Much of this site on the bacterial gliding motility protein GldC consists of β-strands, whose backbone amides and carbonyls need hydrogen-bond partners. A binder has to supply those partners while fitting a mixture of oily and charged side chains. All structures and binding outcomes here were computational estimates, and none was measured.

Target sequence: MTRKSEIKFVVELDEKKMPEKILWQADDAEFEGMKEAKTMMLALWDKDDSLTLGIDLWTKDMLVNEMNMHFYQMMLKLGETYRKSTSDNETAKMFDDFASEFADKVKLFEKK

Starting minibinder, 73 residues: MIRFSIFSSLEEAFAEAERLFDENGEGRAFASVDLPGNRYVLIEIRLRRDENGKIRLEILLVIYDDDDGERAQ

The predicted pose of the binder on its target:
Amino acid sequence: MTRKSEIKFVVELDEKKMPEKILWQADDAEFEGMKEAKTMMLALWDKDDSLTLGIDLWTKDMLVNEMNMHFYQMMLKLGETYRKSTSDNETAKMFDDFASEFADKVKLFEKK
Amino acid sequence: MIRFSIFSSLEEAFAEAERLFDENGEGRAFASVDLPGNRYVLIEIRLRRDENGKIRLEILLVIYDDDDGERAQ
């Protein structure tokens, strides 16, 4: 009846406890061993307090351009999740529109 | 960088694990978060030094879910 699944993160820290490397694994992942990531952003809706709890990690070598692309992709993902969970396509489109505005603002697709 | 978006039992668990690590060289703490659909997450936060002397932060999330939960998959 009760299902259990595990997600594990192993983070290497420097002496100031700043992340240098993030490794992760999940039971449902289609790879063996651990994969490397430069960021992890966890969001949990706490049923009892009706609040979103979160843990955000990123490694010291994460570039601003990489973070900009990550945020752009997260905004699109939020729109998709909102669309699927609420069936409100018009409001979900606001995430897509803002993601485009954000990308323009930070010059995400501009070659130098 | 490690950031918590809302002051919470997660931040308290991390602070406790960090305190124990600073004092004893190893620290562990737990938090539990109830989720919609009769699910919950047990979160273990552990700080330790590995065999090479590097500081490791280990975060283990165990998600418990019922088979017939509407939001299981």

In the starting model, the binder's first strand paired with target G54 to W58, and its fourth strand ran along target R3 to L13. Its second strand lay against target L44 to D48, and its first helix reached target K17. Each trial was compared with the parent, the best design up to that point. Residues belong to the binder unless marked as the target's.

## Trial 1: R49P and I63E

R49, in the third strand, formed a salt bridge with target E15. I63, in the fourth, shared a backbone hydrogen bond with target S5 and rested against target I7. Together the swaps were expected to reduce affinity sharply.

P49 had no lasting target contact, and E63 kept only the backbone bond. Proline may have disrupted its strand, and a carboxylate probably suited target I7 poorly, but the two effects could not be separated.

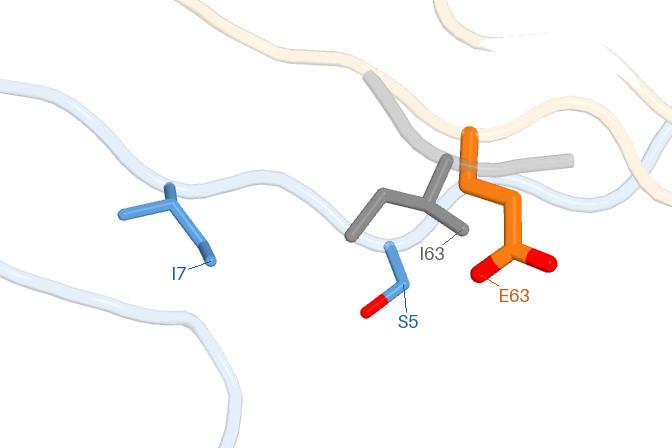
I63E beside target S5 and I7, with the old side chain gray, the new one orange and target residues blue. Each close-up shows one of several predicted models, with close polar atoms joined by dashes; the text follows the consensus of the predictions, so the two can differ.

## Trial 2: E18Q and E58R

E18, on the first helix, made a salt bridge with target K17, while E58, in the fourth strand, touched target V10. A large reduction in affinity was expected.

Q18 still touched target K17 but lost the charge pairing, and R58 lay against target K8. Repulsion between those positive side chains was a plausible cause, though neither swap was tested alone.

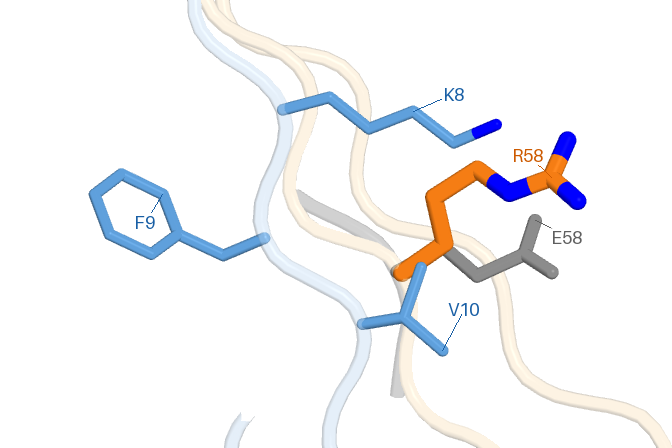
E58R with target K8, F9 and V10.

## Trial 3: I59E

I59, midway along the fourth strand, was hydrogen-bonded through its backbone to target F9. This single swap was expected to reduce affinity greatly.

E59 kept that bond, although M1 lost its backbone bond to target W58 and D67 its salt bridge to target R3. The likely cost was placing a charge beside an aromatic residue, where it would have to shed water without a compensating partner.

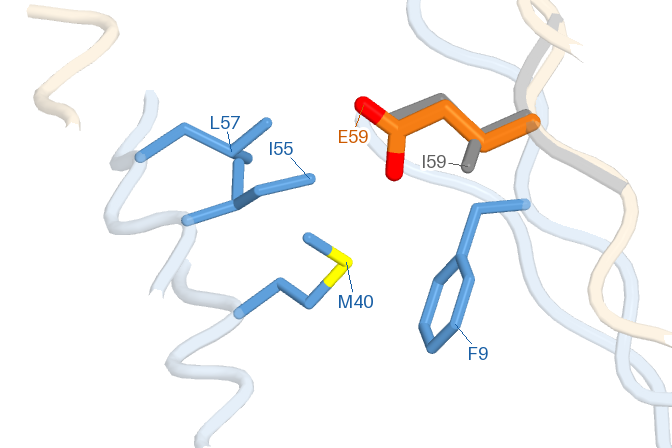
I59E with target F9, M40, I55 and L57.

## Trial 4: S5Y and V41L

S5, in the first strand, was hydrogen-bonded to the backbone of target G54, and V41, in the third, grazed target L44. The pair was expected to reduce affinity.

Y5 kept the strand pairing and lay against target T52 and G54. L41 pressed against target L44, but V33 and L35 lost contact with that leucine, and P36 left target W45. The added bulk may have displaced the second strand.

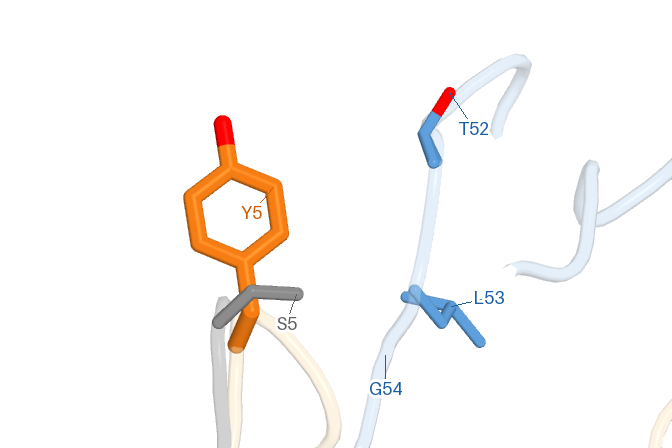
S5Y with target T52, L53 and G54.

## Trial 5: I2V and V62A

I2, in the first strand, nestled against target P19 and L57. V62, in the fourth, touched target K4 and E6. Expected affinity was essentially unchanged, so the parent stayed.

V2 had no persistent contact, and A62 only brushed target K4, S5 and E6. The lost packing apparently contributed little.

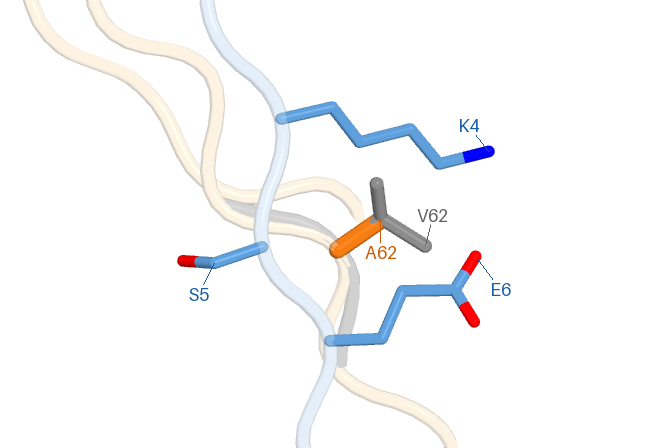
V62A with target K4, S5 and E6.

## Trial 6: L60A

L60 lay against target E6 and K8 from the fourth strand. Trimming it was expected to leave affinity about the same.

A60 merely skimmed the target, while F7 gained contact with target L44 and L53. A leucine between charged, probably solvent-exposed side chains may have had little to offer.

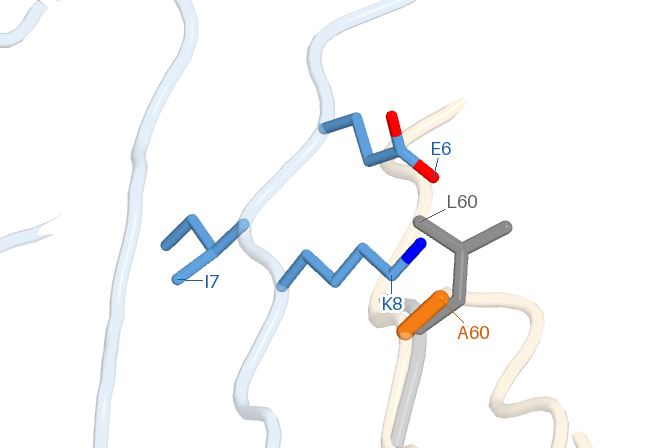
L60A with target E6, I7 and K8.

## Trial 7: R56I

R56, in the fourth strand, lay along target E12 and formed a salt bridge with it. The swap was expected to enhance affinity, and this design became the parent.

I56 still touched target E12, without the bridge. K54 now met that glutamate too, and I59 settled against target F9, while E58 left target V10. Isoleucine is β-branched and favors strands, so it may have steadied the pairing enough to outweigh the lost charge interaction.

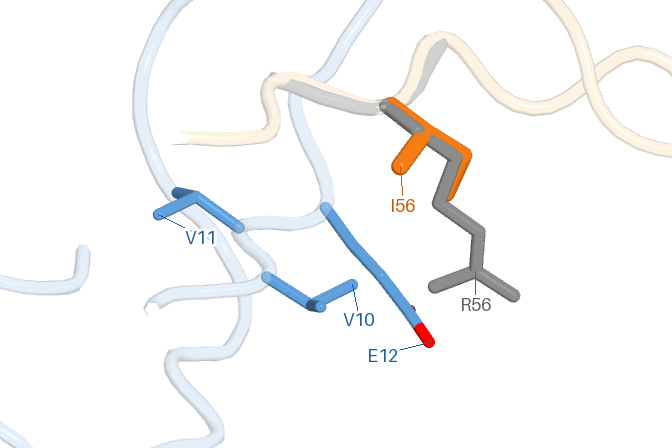
R56I with target V10, V11 and E12.

## Trial 8: S5I

In the new parent, S5 bonded to the backbone of target T52 and G54. No appreciable change in affinity was expected.

I5 lay against target D56 instead, and M1 and R3 lost their backbone bonds to the target. New nonpolar contacts from I2, F4 and F7 may have compensated as the first strand shifted.

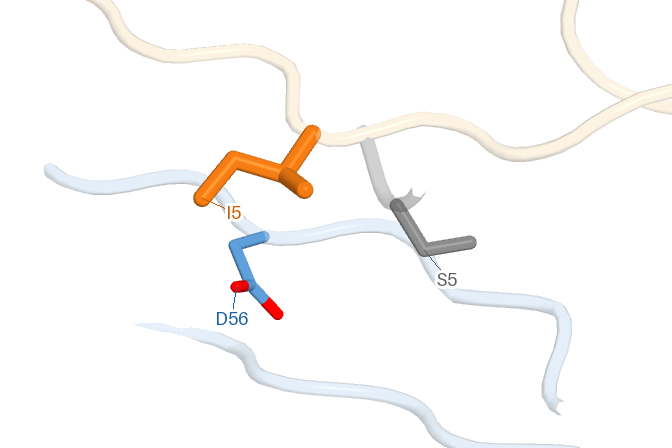
S5I near target D56, with the old binder laid onto the new pose.

## Trial 9: M1Y and F4N

In the first strand, M1 touched target W58 and paired with its backbone, and F4 rested on target I55. The two swaps were expected to leave affinity much as it was.

Y1 only grazed target K16 and K17, while N4 bonded to the backbone of target D56 and W58. R3 and S5 lost their strand pairing, suggesting that the strand had slid into another, comparable register.

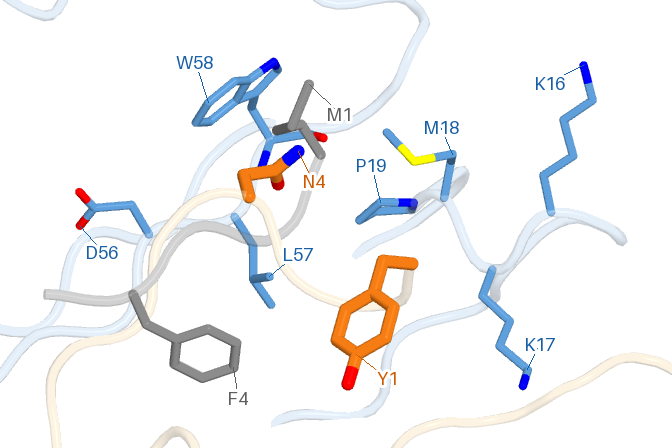
M1Y and F4N with target K16 to P19 and D56 to W58, with the old binder laid onto the new pose.

## Trial 10: F4I

This swap replaced the ring of F4, which leaned on target I55. Affinity was expected to hold roughly steady.

I4 made only a glancing contact with target G54, and D68 gained a hydrogen bond to the backbone of target M1. The aromatic contact seemed dispensable.

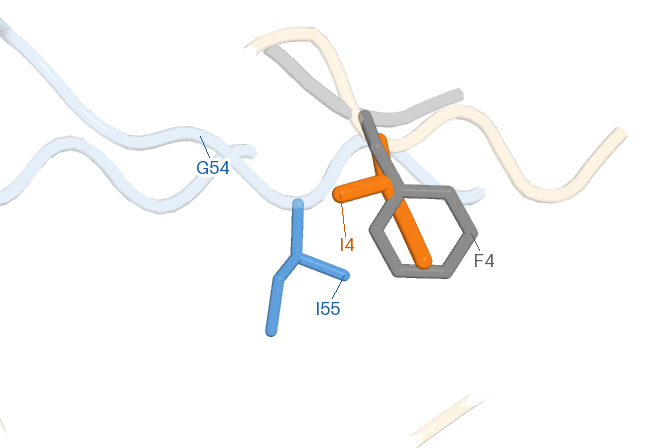
F4I with target G54 and I55.

## Trial 11: M1Y

The swap at M1, the backbone and packing partner of target W58, was now tried alone. It had little expected effect on affinity.

Y1 kept both interactions and also reached target M18. A terminal residue may be too mobile to profit from extra surface.

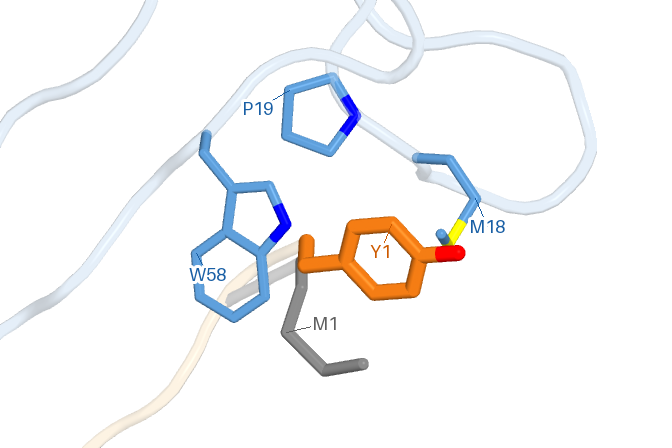
M1Y with target M18, P19 and W58.

## Trial 12: Y64F

Y64, late in the fourth strand, lay over target T2 and K4. Removing its hydroxyl was expected to be about neutral for affinity.

F64 touched the same residues, suggesting that the ring alone supplied the contact.

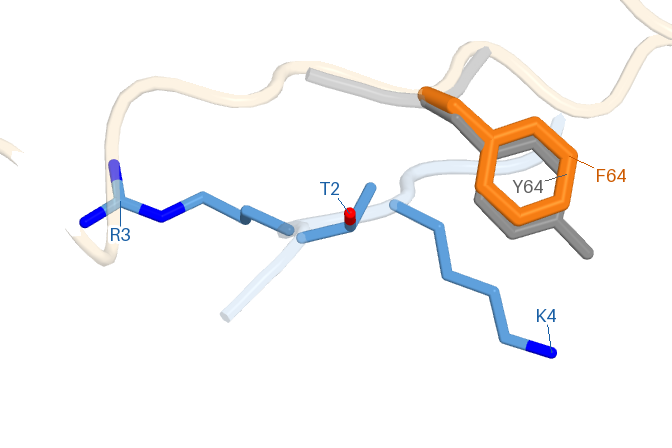
Y64F with target T2, R3 and K4.

## Trial 13: M1S and R3N

M1 and R3 both touched target W58, and their backbones paired with target W58 and D56, respectively. The combination was expected to enhance affinity and became the parent, retaining R56I.

S1 and N3 preserved those interactions, and N3 added a side-chain hydrogen bond to target D56. Nearby, I2, S5 and I6 gained contact with target I55, G54 and L53, respectively. Shorter polar side chains may have let the strand seat more closely, but neither swap could be credited individually.

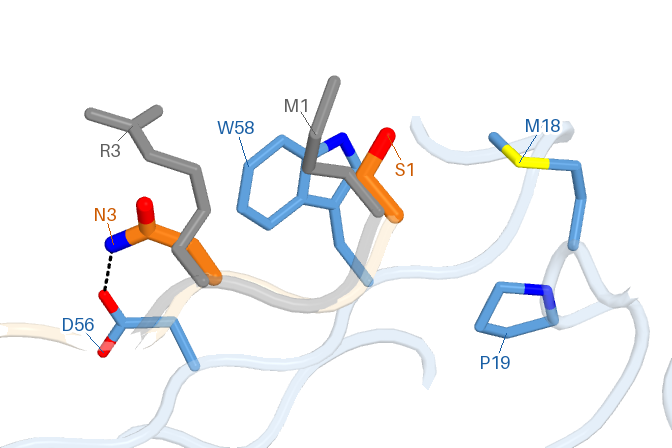
M1S and R3N with target M18, P19, D56 and W58.

## Trial 14: I6V and S9K

I6, in the loop after the first strand, touched target L53. S9, on the helix, had no regular target partner. Expected affinity hardly moved.

V6 lost its contact, while K9 reached target L53 and formed a salt bridge with target D46. These gains may have been cancelled by the losses, which included I2 leaving target I55.

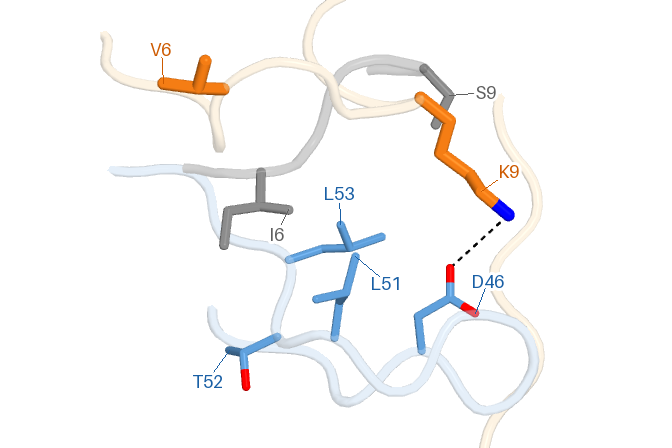
I6V and S9K with target D46, L51, T52 and L53.

## Trial 15: E18N and D67E

E18 held its salt bridge to target K17, and D67, in the closing loop, just brushed target M1 and T2. The swaps were expected to give affinity similar to the parent's.

N18 hydrogen-bonded to target K17, and E67 formed a salt bridge with target R3. A neutral residue was therefore tolerated at position 18 here, which pointed tentatively to E58R as the main problem in trial 2.

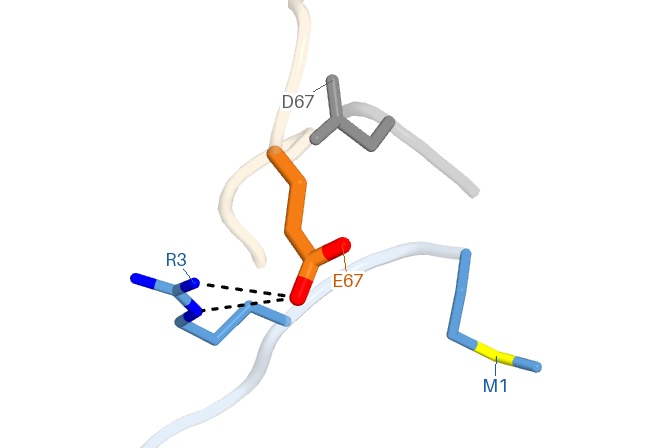
D67E with target M1 and R3, with the old binder laid onto the new pose.

## Trial 16: D65K

D65, at the end of the fourth strand, engaged target R3 through both a backbone bond and a salt bridge. Reversing its charge was expected to reduce affinity.

K65 kept the backbone bond but brought a positive charge close to that arginine. Exchanging attraction for repulsion was the likely cause, although contacts along the first strand also shifted.

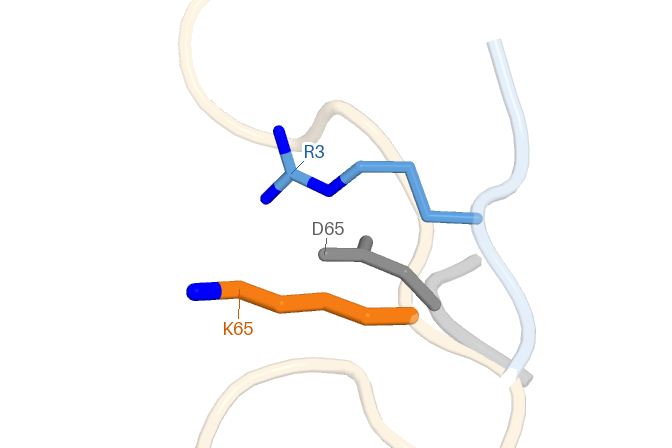
D65K beside target R3.

## Trial 17: D67E

D67, in light contact with target M1 and T2, was lengthened on its own. No real change in affinity was expected.

E67 only grazed target M1. The salt bridge from trial 15 did not recur, suggesting that this loop was not a dependable anchor.

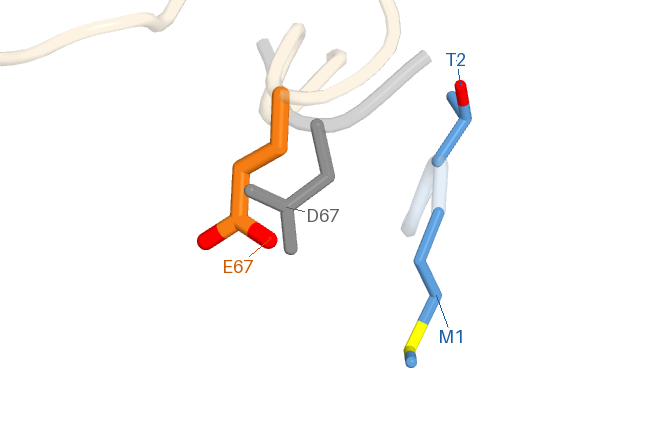
D67E with target M1 and T2.

## Trial 18: V62F

V62 sat against target K4 and E6. A reduction in affinity was expected from the swap.

F62 touched the same pair, but I2 lost target I55, and F7 lost target L44 and L53. Since alanine had been tolerated here alongside I2V, excess bulk was a possible cause, though the local contacts did not explain the distant losses.

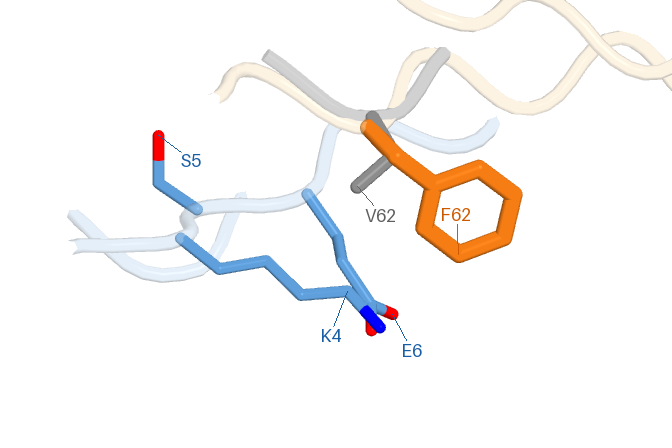
V62F with target K4, S5 and E6.

## The resulting design

The best design came from trial 13 and carried M1S, R3N and R56I. Its interface was confidently modelled, and the swaps together were expected to enhance affinity greatly over the start.

Final sequence: SINFSIFSSLEEAFAEAERLFDENGEGRAFASVDLPGNRYVLIEIRLRRDENGKIILEILLVIYDDDDGERAQ

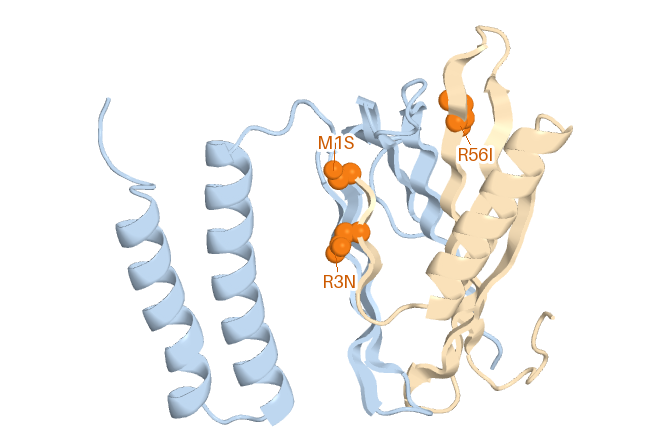
The final complex, with the target pale blue, the binder pale orange and the side chains that differ from the start as orange spheres.

## What this target wants

The predictions favored backbone pairing along two target strands, through binder positions 1, 3 and 5 on one side and 55, 57, 59, 61, 63 and 65 on the other. The fourth strand carried a nonpolar row, I55, L57, I59, L61 and I63, against target L13, V11, F9 and I7. Only positions 59 and 63 in that row were varied, and only 59 alone. F7, V33 and L35 covered target L44, also untested by swaps.

The favored side chains were isoleucine over arginine at 56, an acid at 65 facing target R3, and the short polar pair S1 and N3 beside target W58 and D56. Positions 4, 60, 64 and 67 tolerated the changes tried, and extra contacts did not reliably raise predicted affinity.

The predictions argued against glutamate at 59, lysine at 65 and a bulky ring at 62. With less certainty, because these came in pairs, they also disfavored glutamate at 63, proline at 49, arginine at 58 near target K8, and simultaneous enlargement of positions 5 and 41.